Editing a minibinder against a DUF4145 protein

The target is a DUF4145 domain-containing protein from Pseudomonadota.

Target sequence: MWSLKRISDHHGNVDFNVSGEAPLAEWNLLPRGTAKPFPEYIPQALRADYEEACLIANLSPKASATLCRRCLQGMIRDFWKTNTKSNRLWDEIKAIKDRLDEDTWRAIVAVKDLGNIGAHMEGDVNVIVDVEPDEARLLIGLIESLFDDWYIQREQRRKRNADLIAAAEAKRTSEPAAKSSTGEGSQQ

Starting binder sequence: GDDEELEELFFRLIDEARAFRRRNSAEEARIPLYIFAYAVNVSDRSESRALVRPFLRFLRRFERRR

A model of the two together, with the target as the first chain:
């Protein structure tokens, strides 16, 4: 079993170690979650954020939600090709409102603030807002459904349409090439 | 401002986790992810921010010892 240990350096500052010194705190690094597999045509950076959010969902729902927020923002930027100058998730969400059906829009708006470690609570700007385990799982579920509804559905439509186009092209290239040009011998 | 910089620092830790995957066992690749989880789990924003540089320093030492 592998352990991460919080220790103090010779100046009294926080440091970390995996062996040898008396710990201030200690954690086990065993895996605590599973992720659904998703196809490789979904960008690896997005799949990595999702997979890592799943791995730590029980260890830290707040950290899991933070990764889900980054994943969601990256999905919006990649799938919808947004070009906002803002790094705020809400600005990216607003940029795609007219492209979403009502149910999807309401779901994204309902959970947009979970895991926002940049936000502050009213009356105490130094407190990071906590996240409950079921809230982190709602975000994970949203990411999974958007992988399905955006990326997988787009790829399935693309493949179906490409098959139709290829079949049509095969039929056209089997027709005599001179059909439209032999009738008149015209040129110019 | 300072709050937006906190997110950037923590995402730097996660990107370090992905760099670990090429050079480490699956267990060791979880080290920077769990450091991120610990740092974000701290409720005080100033304490949380102060953990990022020690974590980066630790990751560099740990990688060298391999």
């Amino acid at each position: 079993m592998w352990s991460l240990k919080r220790i103090s350096d010779h100046h009294g500052n926080v440091d970390f170690n995996v062996s040898g010194e008396a710990p201030l705190a200690e954690w086990n690094l065993l895996p605590r979650g599973t992720a659904k597999p998703f196809p490789e045509y979904i960008p690896q950076a997005l799949r990595a954020d999702y997979e890592e959010a799943c791995l730590i969902a029980n260890l830290s729902p707040k950290a899991s939600a933070t990764l889900c927020r980054r994943c969601l923002q990256g999905m919006i930027r990649d799938f919808w090709k947004t070009n906002t100058k803002s790094n705020r998730l809400w600005d990216e969400i607003k940029a795609i409102k007219d492209r979403l059906d009502e149910d999807t829009w309401r779901a994204i708006v309902a959970v947009k603030d979970l895991g926002n470690i940049g936000a502050h609570m009213e009356g105490d700007v130094n407190v990071i807002v906590d996240v409950e385990p079921d809230e982190a799982r709602l975000l994970i579920g949203l990411i999974e459904s958007l992988f399905d509804d955006w990326y997988i559905q787009r790829e399935q439509r693309r493949k179906r349409n490409a098959d139709l186009i290829a079949a049509a092209e095969a039929k056209r290239t089997s027709e005599p090439a001179a059909k439209s040009s032999t009738g008149e011998g015209s040129q110019q | 401002g300072d709050d937006e910089e906190l997110e950037e620092l923590f995402f730097r830790l996660i990107d370090e986790a992905r760099a670990f995957r090429r050079r480490n066992s699956a267990e060791e690749a979880r080290i920077p992810l769990y450091i991120f989880a610990y740092a974000v789990n701290v409720s005080d924003r100033s304490e949380s921010r102060a953990l990022v540089r020690p974590f980066l320093r630790f990751l560099r030492r740990f990688e060298r010892r391999r």

Every structure and binding effect described here is computed, and none has been measured.

1. The first mutant changes binder Phe10 to Asp and Tyr38 to Asn, and predicted binding is far weaker. Tyr38 hydrogen-bonds to target Arg6 and lies against target Phe16 and Trp27, while Phe10 has no steady partner. The mutant cannot be placed reliably, so the loss of the tyrosine ring is only a plausible cause.

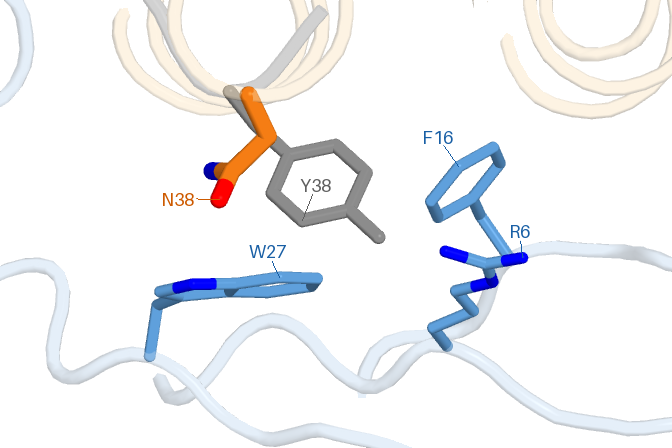
Binder Tyr38 to Asn, with the old side chain gray, the new one orange, and target Arg6, Phe16 and Trp27 blue. In every panel, a dashed line is a polar contact in that particular model; the description keeps to bonds found in a majority of the models.

2. Ile31 to Val and Tyr34 to Val, again made on the starting design, are predicted to diminish binding greatly. Ile31 touches target Trp2 and Leu29, and Tyr34 covers target Leu29, Ile56 and Leu59 while bonding to the backbone of target Leu30. No dependable complex emerges, perhaps because valines are too short to cover this hydrophobic surface.

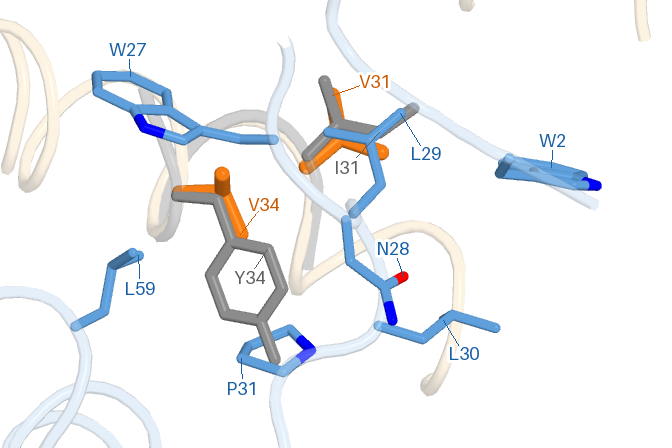
Binder Tyr34 to Val and Ile31 to Val, near target Trp2, Leu29 and Leu59.

3. Ile35 to Val, Ser43 to Pro and Ser48 to Ala give a better predicted binder. The binder shifts, and its residue 35 moves from target Leu4 to Phe16. Binder Ile31 takes over target Leu4, and binder Glu27 gains a salt bridge to target Arg6. The serines only graze the target and their replacements make no steady contact, so any contribution there may be conformational. All three edits are carried forward.

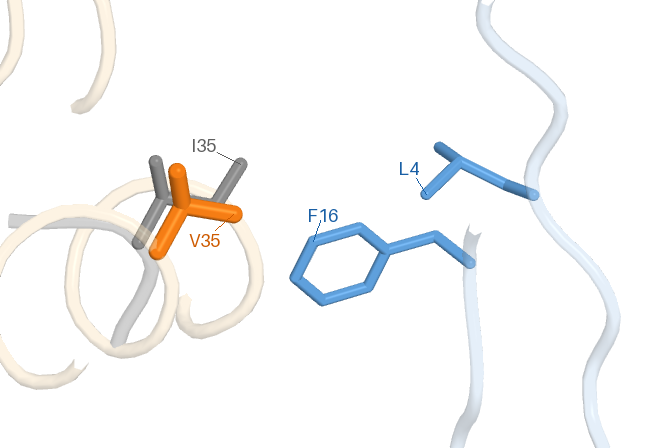
Binder Ile35 to Val, with target Leu4 and Phe16.

4. For Glu27 to Met with Ala37 to Val, the predicted effect is negative against the best design so far. Met27 gives up the salt bridge to target Arg6 and finds no new partner. Ala37 sits against target Leu59, its backbone bonded to target Ser60, whereas Val37 meets target Ile56 as the binder shifts. Either lost charge or added bulk could be responsible.

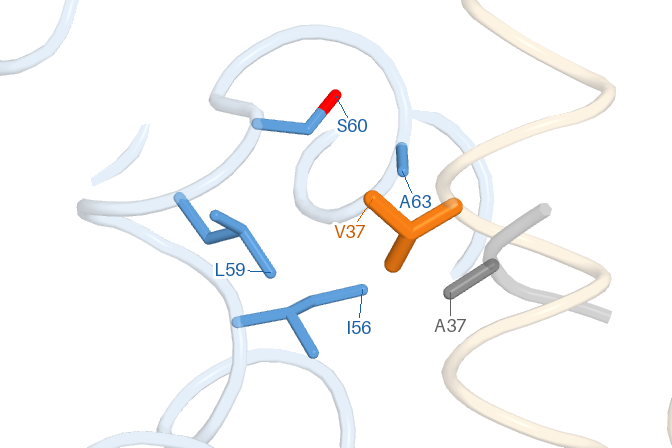
Binder Ala37 to Val, among target Ile56, Leu59, Ser60 and Ala63.

5. Glu28 to Asp and Ala37 to Leu are expected to reduce affinity sharply. Glu28 only brushes target Arg6, while Ala37 lies close against target Leu59 and Ser60. The mutant has no trustworthy placement, but crowding by leucine seems a likelier cause than shortening a peripheral acid.

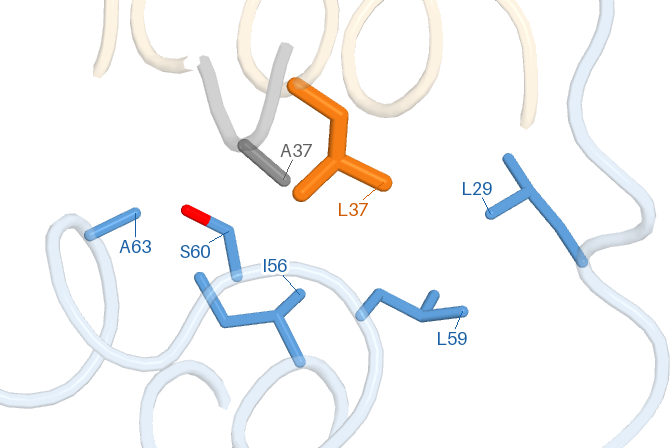
Binder Ala37 to Leu, beside target Ile56, Leu59 and Ser60.

6. With Asp15 to Lys and Tyr38 to Ile, predicted binding is weaker. Reversing the charge at binder position 15 removes its salt bridge to target Arg70. Tyr38 spans target Leu24, Ala25 and Trp27, of which isoleucine reaches only the tryptophan. The binder also shifts, and either loss may matter.

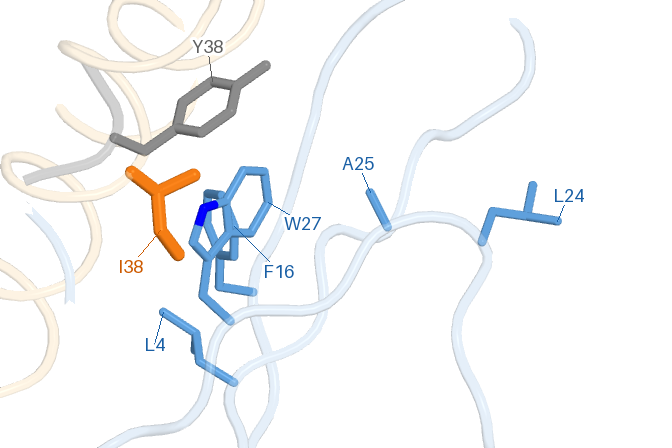
Binder Tyr38 to Ile, near target Leu24, Ala25 and Trp27.

7. Arg30 to Leu and Pro54 to Gly leave predicted binding about the same. Leu30 still touches target Pro31 but cannot make arginine's hydrogen bond to the backbone of target Leu29. Gly54 loses proline's contact with target Trp2. As the binder resettles, its Glu28 picks up that tryptophan and its Glu47 replaces Glu27 opposite target Arg6, which may compensate. Neither edit is kept.

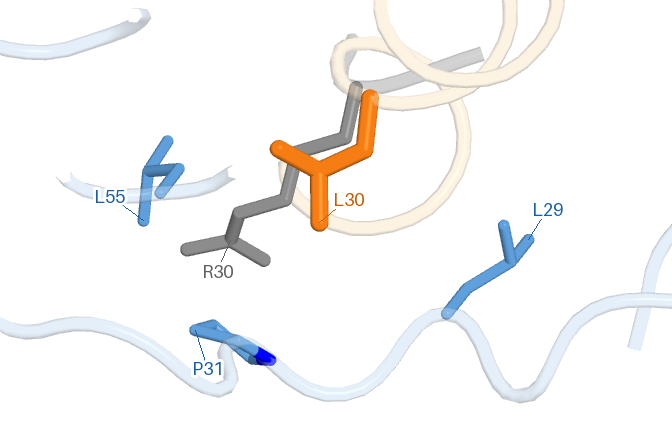
Binder Arg30 to Leu, with target Leu29, Pro31 and Leu55.

8. Asn41 to Asp and Leu51 to Val are predicted to boost binding. Asp41 keeps the hydrogen bond to target Ser60, and Val51 stays against target Trp2, though a backbone hydrogen bond is lost. These contacts do not explain the gain, although a negative charge may suit nearby target Lys62. Both edits join the best design so far.

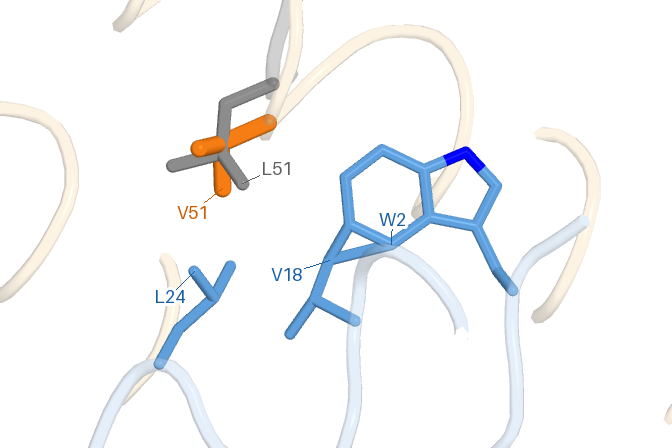
Binder Leu51 to Val, near target Trp2, Val18 and Leu24.

9. Glu7 to Asn with Val40 to Trp makes a much poorer predicted binder. Asn7 loses the contact with target Met121. Trp40 touches target Lys62 and Ala63, as valine does, and extends to target Thr66. Added contact need not help: the large ring may fit badly where valine sits comfortably.

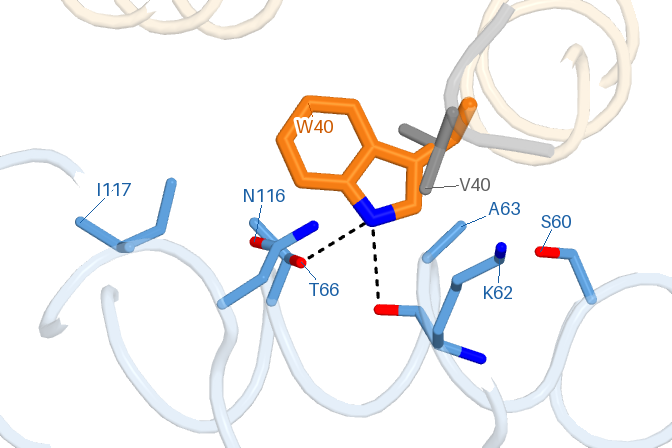
Binder Val40 to Trp, beside target Lys62, Ala63 and Thr66.

10. Glu28 to Ile and Arg30 to Gln are expected to enhance affinity greatly. Where Glu28 has no steady partner, Ile28 rests on target Trp2, a natural match for a nonpolar side chain. Gln30 trades the bond to the backbone of target Leu29 for contact with target Leu55. In the binder's first helix, Glu7 and Phe11 also engage the target loop around Ile128. Both edits are kept, though their contributions cannot be separated.

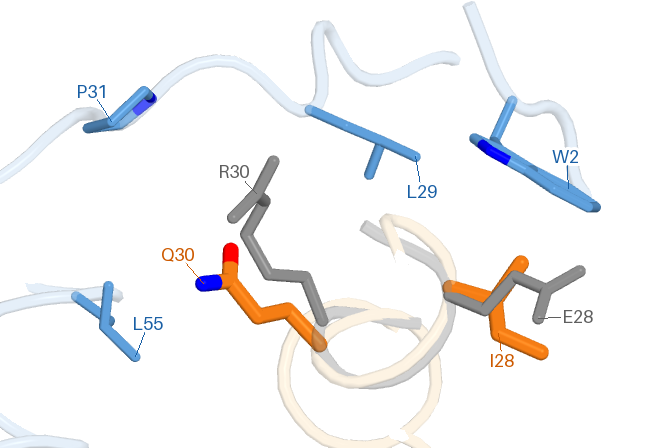
Binder Arg30 to Gln and Glu28 to Ile, with target Trp2, Leu29, Pro31 and Leu55.

11. The predicted effect of Asp15 to Glu and Leu33 to Ile is negative. Glu15 preserves the salt bridge to target Arg70, while Ile33 keeps target Glu52 and Ile56 but exchanges Leu55 for Leu67. Binder Arg18 also loses its salt bridge to target Glu52. This region appears sensitive to length and branching even when the chemistry is conserved.

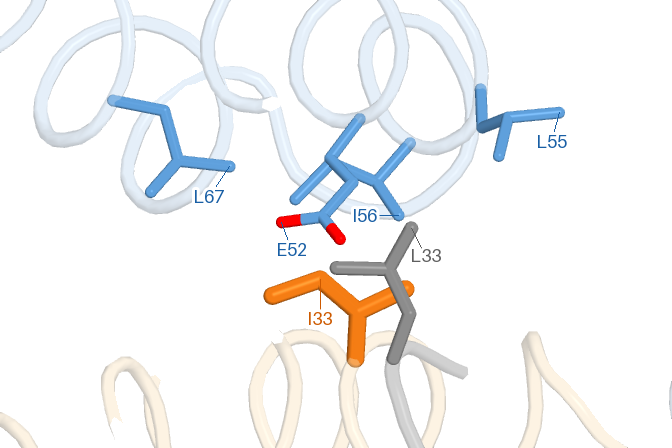
Binder Leu33 to Ile, among target Glu52, Leu55, Ile56 and Leu67.

12. After Arg21 to Val and Val51 to Ala, predicted binding is much weaker. In the best design so far, Arg21 forms salt bridges with target Glu51 and Glu52, and Val51 now leans on target Phe16. Neither replacement holds a steady contact, and the binder shifts. Both lost charge pairing and lost hydrophobic cover could contribute.

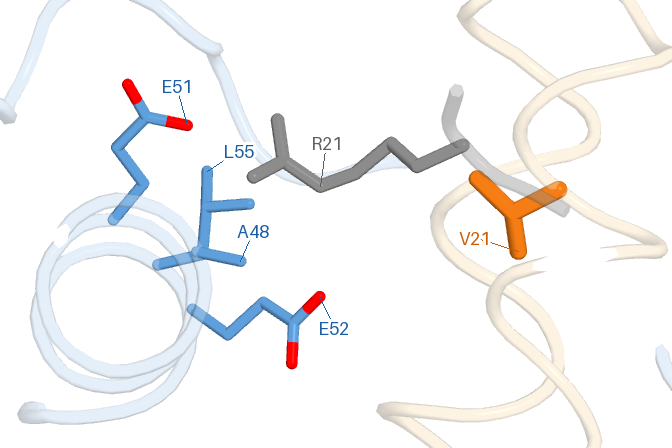
Binder Arg21 to Val, near target Glu51 and Glu52.

13. Ile28 to Gln and Phe55 to Met are predicted to diminish binding substantially. Polar Gln28 lets go of target Trp2, while Met55 still meets target Phe16, now without an aromatic ring. The binder moves and loses contacts with target Asn126 and Ile128. Together with mutant 10, this suggests that position 28 benefits from being hydrophobic.

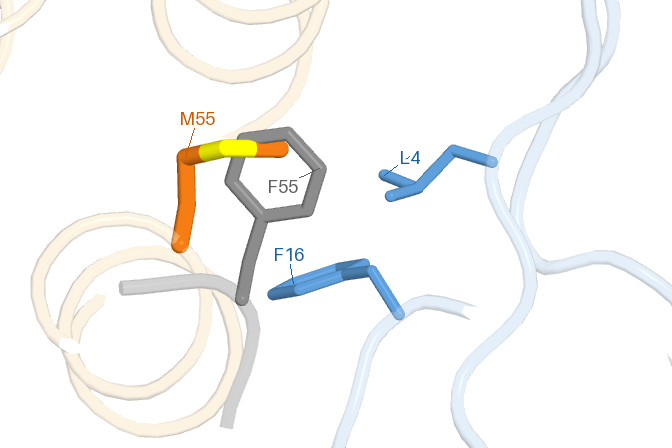
Binder Phe55 to Met, with target Leu4 and Phe16.

14. Ile14 to Met and Phe58 to Leu have a roughly neutral predicted effect. Met14 adds target Thr66 and Arg70 to the existing contact with Leu67. Leu58 settles on target Phe16, whereas phenylalanine only skims target Asp15. Binder Arg18, however, loses its salt bridge to target Glu52, possibly cancelling these gains. The edits are not carried forward.

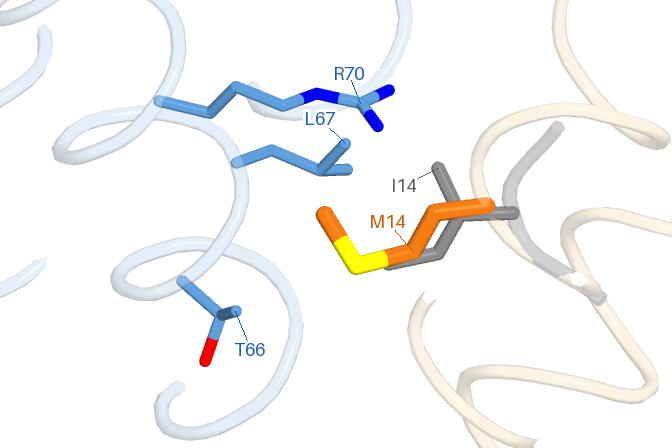
Binder Ile14 to Met, beside target Thr66, Leu67 and Arg70.

15. The mutant with Phe11 to Tyr, Arg21 to Glu and Arg61 to Lys is a far poorer predicted binder. As the binder shifts, its residue 11 leaves target Thr66, Asn126 and Ile128 for Arg69 and Arg70. Glu21 finds target Arg32 but sits near the like charge of target Glu52, and Lys61 drops the salt bridge to target Asp15. Each edit gives up an existing interaction, so none can be singled out.

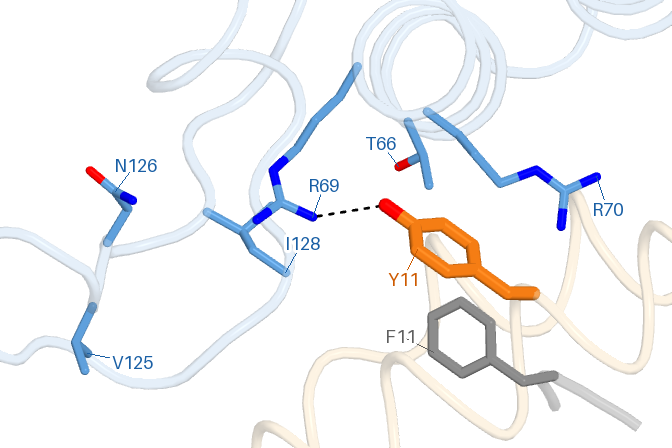
Binder Phe11 to Tyr, among target Thr66, Arg69, Arg70, Asn126 and Ile128.

16. For Tyr34 to Phe and Ala37 to Tyr, the predicted effect is strongly negative. Tyr34 nestles among target Trp27, Leu29, Ile56 and Leu59, and Ala37 touches the same isoleucine. How the mutant would sit is uncertain. Since phenylalanine retains the ring, bulk at position 37 is the likelier cause, consistent with mutants 4 and 5.

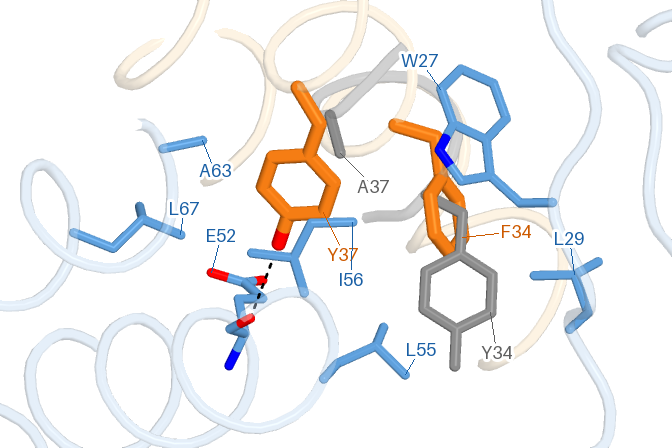
Binder Tyr34 to Phe and Ala37 to Tyr, near target Trp27, Leu29 and Ile56.

17. Arg21 to Ile and Asp41 to Phe are expected to reduce affinity severely. Arg21 pairs with target Glu51 and Glu52, while Asp41 bonds to target Ser60 and by now forms a salt bridge with target Lys62. Nonpolar side chains can make none of these bonds, which may be why no convincing complex is found.

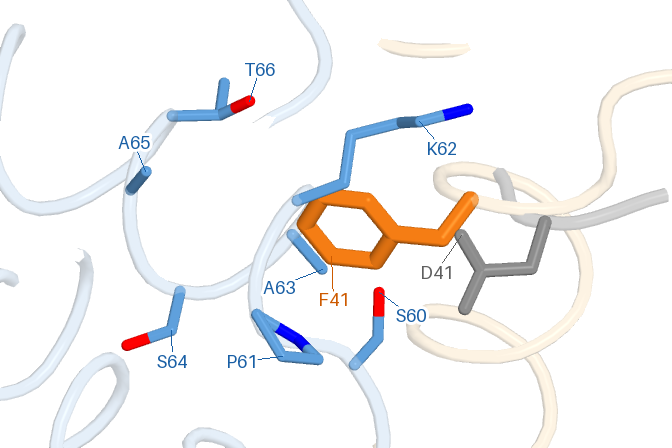
Binder Asp41 to Phe, overlaid on the earlier design's pose, near target Ser60, Lys62 and Ala63.

The best design overall is mutant 10, whose predicted binding is far stronger than the starting design's and whose interface is modelled with confidence. It carries Glu28 to Ile, Arg30 to Gln, Ile35 to Val, Asn41 to Asp, Ser43 to Pro, Ser48 to Ala and Leu51 to Val.

Final binder sequence: GDDEELEELFFRLIDEARAFRRRNSAEIAQIPLYVFAYAVDVPDRSEARAVVRPFLRFLRRFERRR

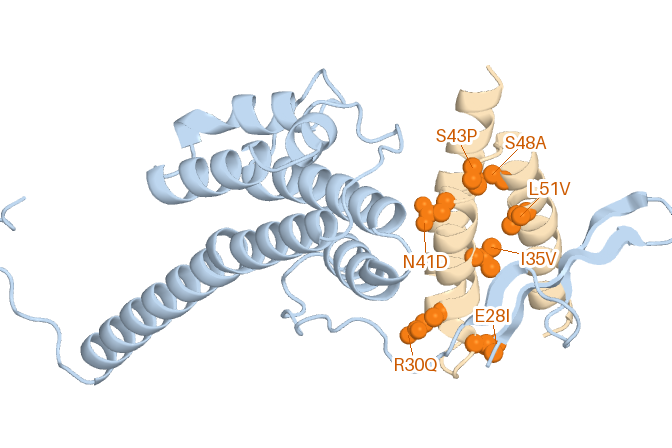
The final complex, with the target pale blue, the binder pale orange and the side chains that differ from the start as orange spheres.

Because every mutant combines edits, preferences at single positions are inferences. The predictions favor a largely hydrophobic face on the binder's second helix: Ile28 and Ile31 on target Trp2, Leu33 and Tyr34 around target Ile56, Val35 on target Trp27, and a broad aromatic Tyr38 over target Leu24 and Ala25. On the same helix they favor small side chains at 37 and 40, accept Gln30 against target Leu55, and prefer Asp41 beside target Ser60 and Lys62.

On the first helix, the predictions favor complementary charges, with binder Asp15 facing target Arg70 and binder Arg18 and Arg21 facing the target's acidic Asp49, Glu51 and Glu52. Binder Phe10 and Phe11 supply nonpolar cover for target Ile128. On the third helix, they favor hydrophobic Val51 and Phe55 on target Phe16, and Arg61 opposite target Asp15. They argue against enlarging binder positions 37 or 40, removing the rings at 34 or 38, making 28 polar, and removing or reversing the charges at 15, 21 or 41.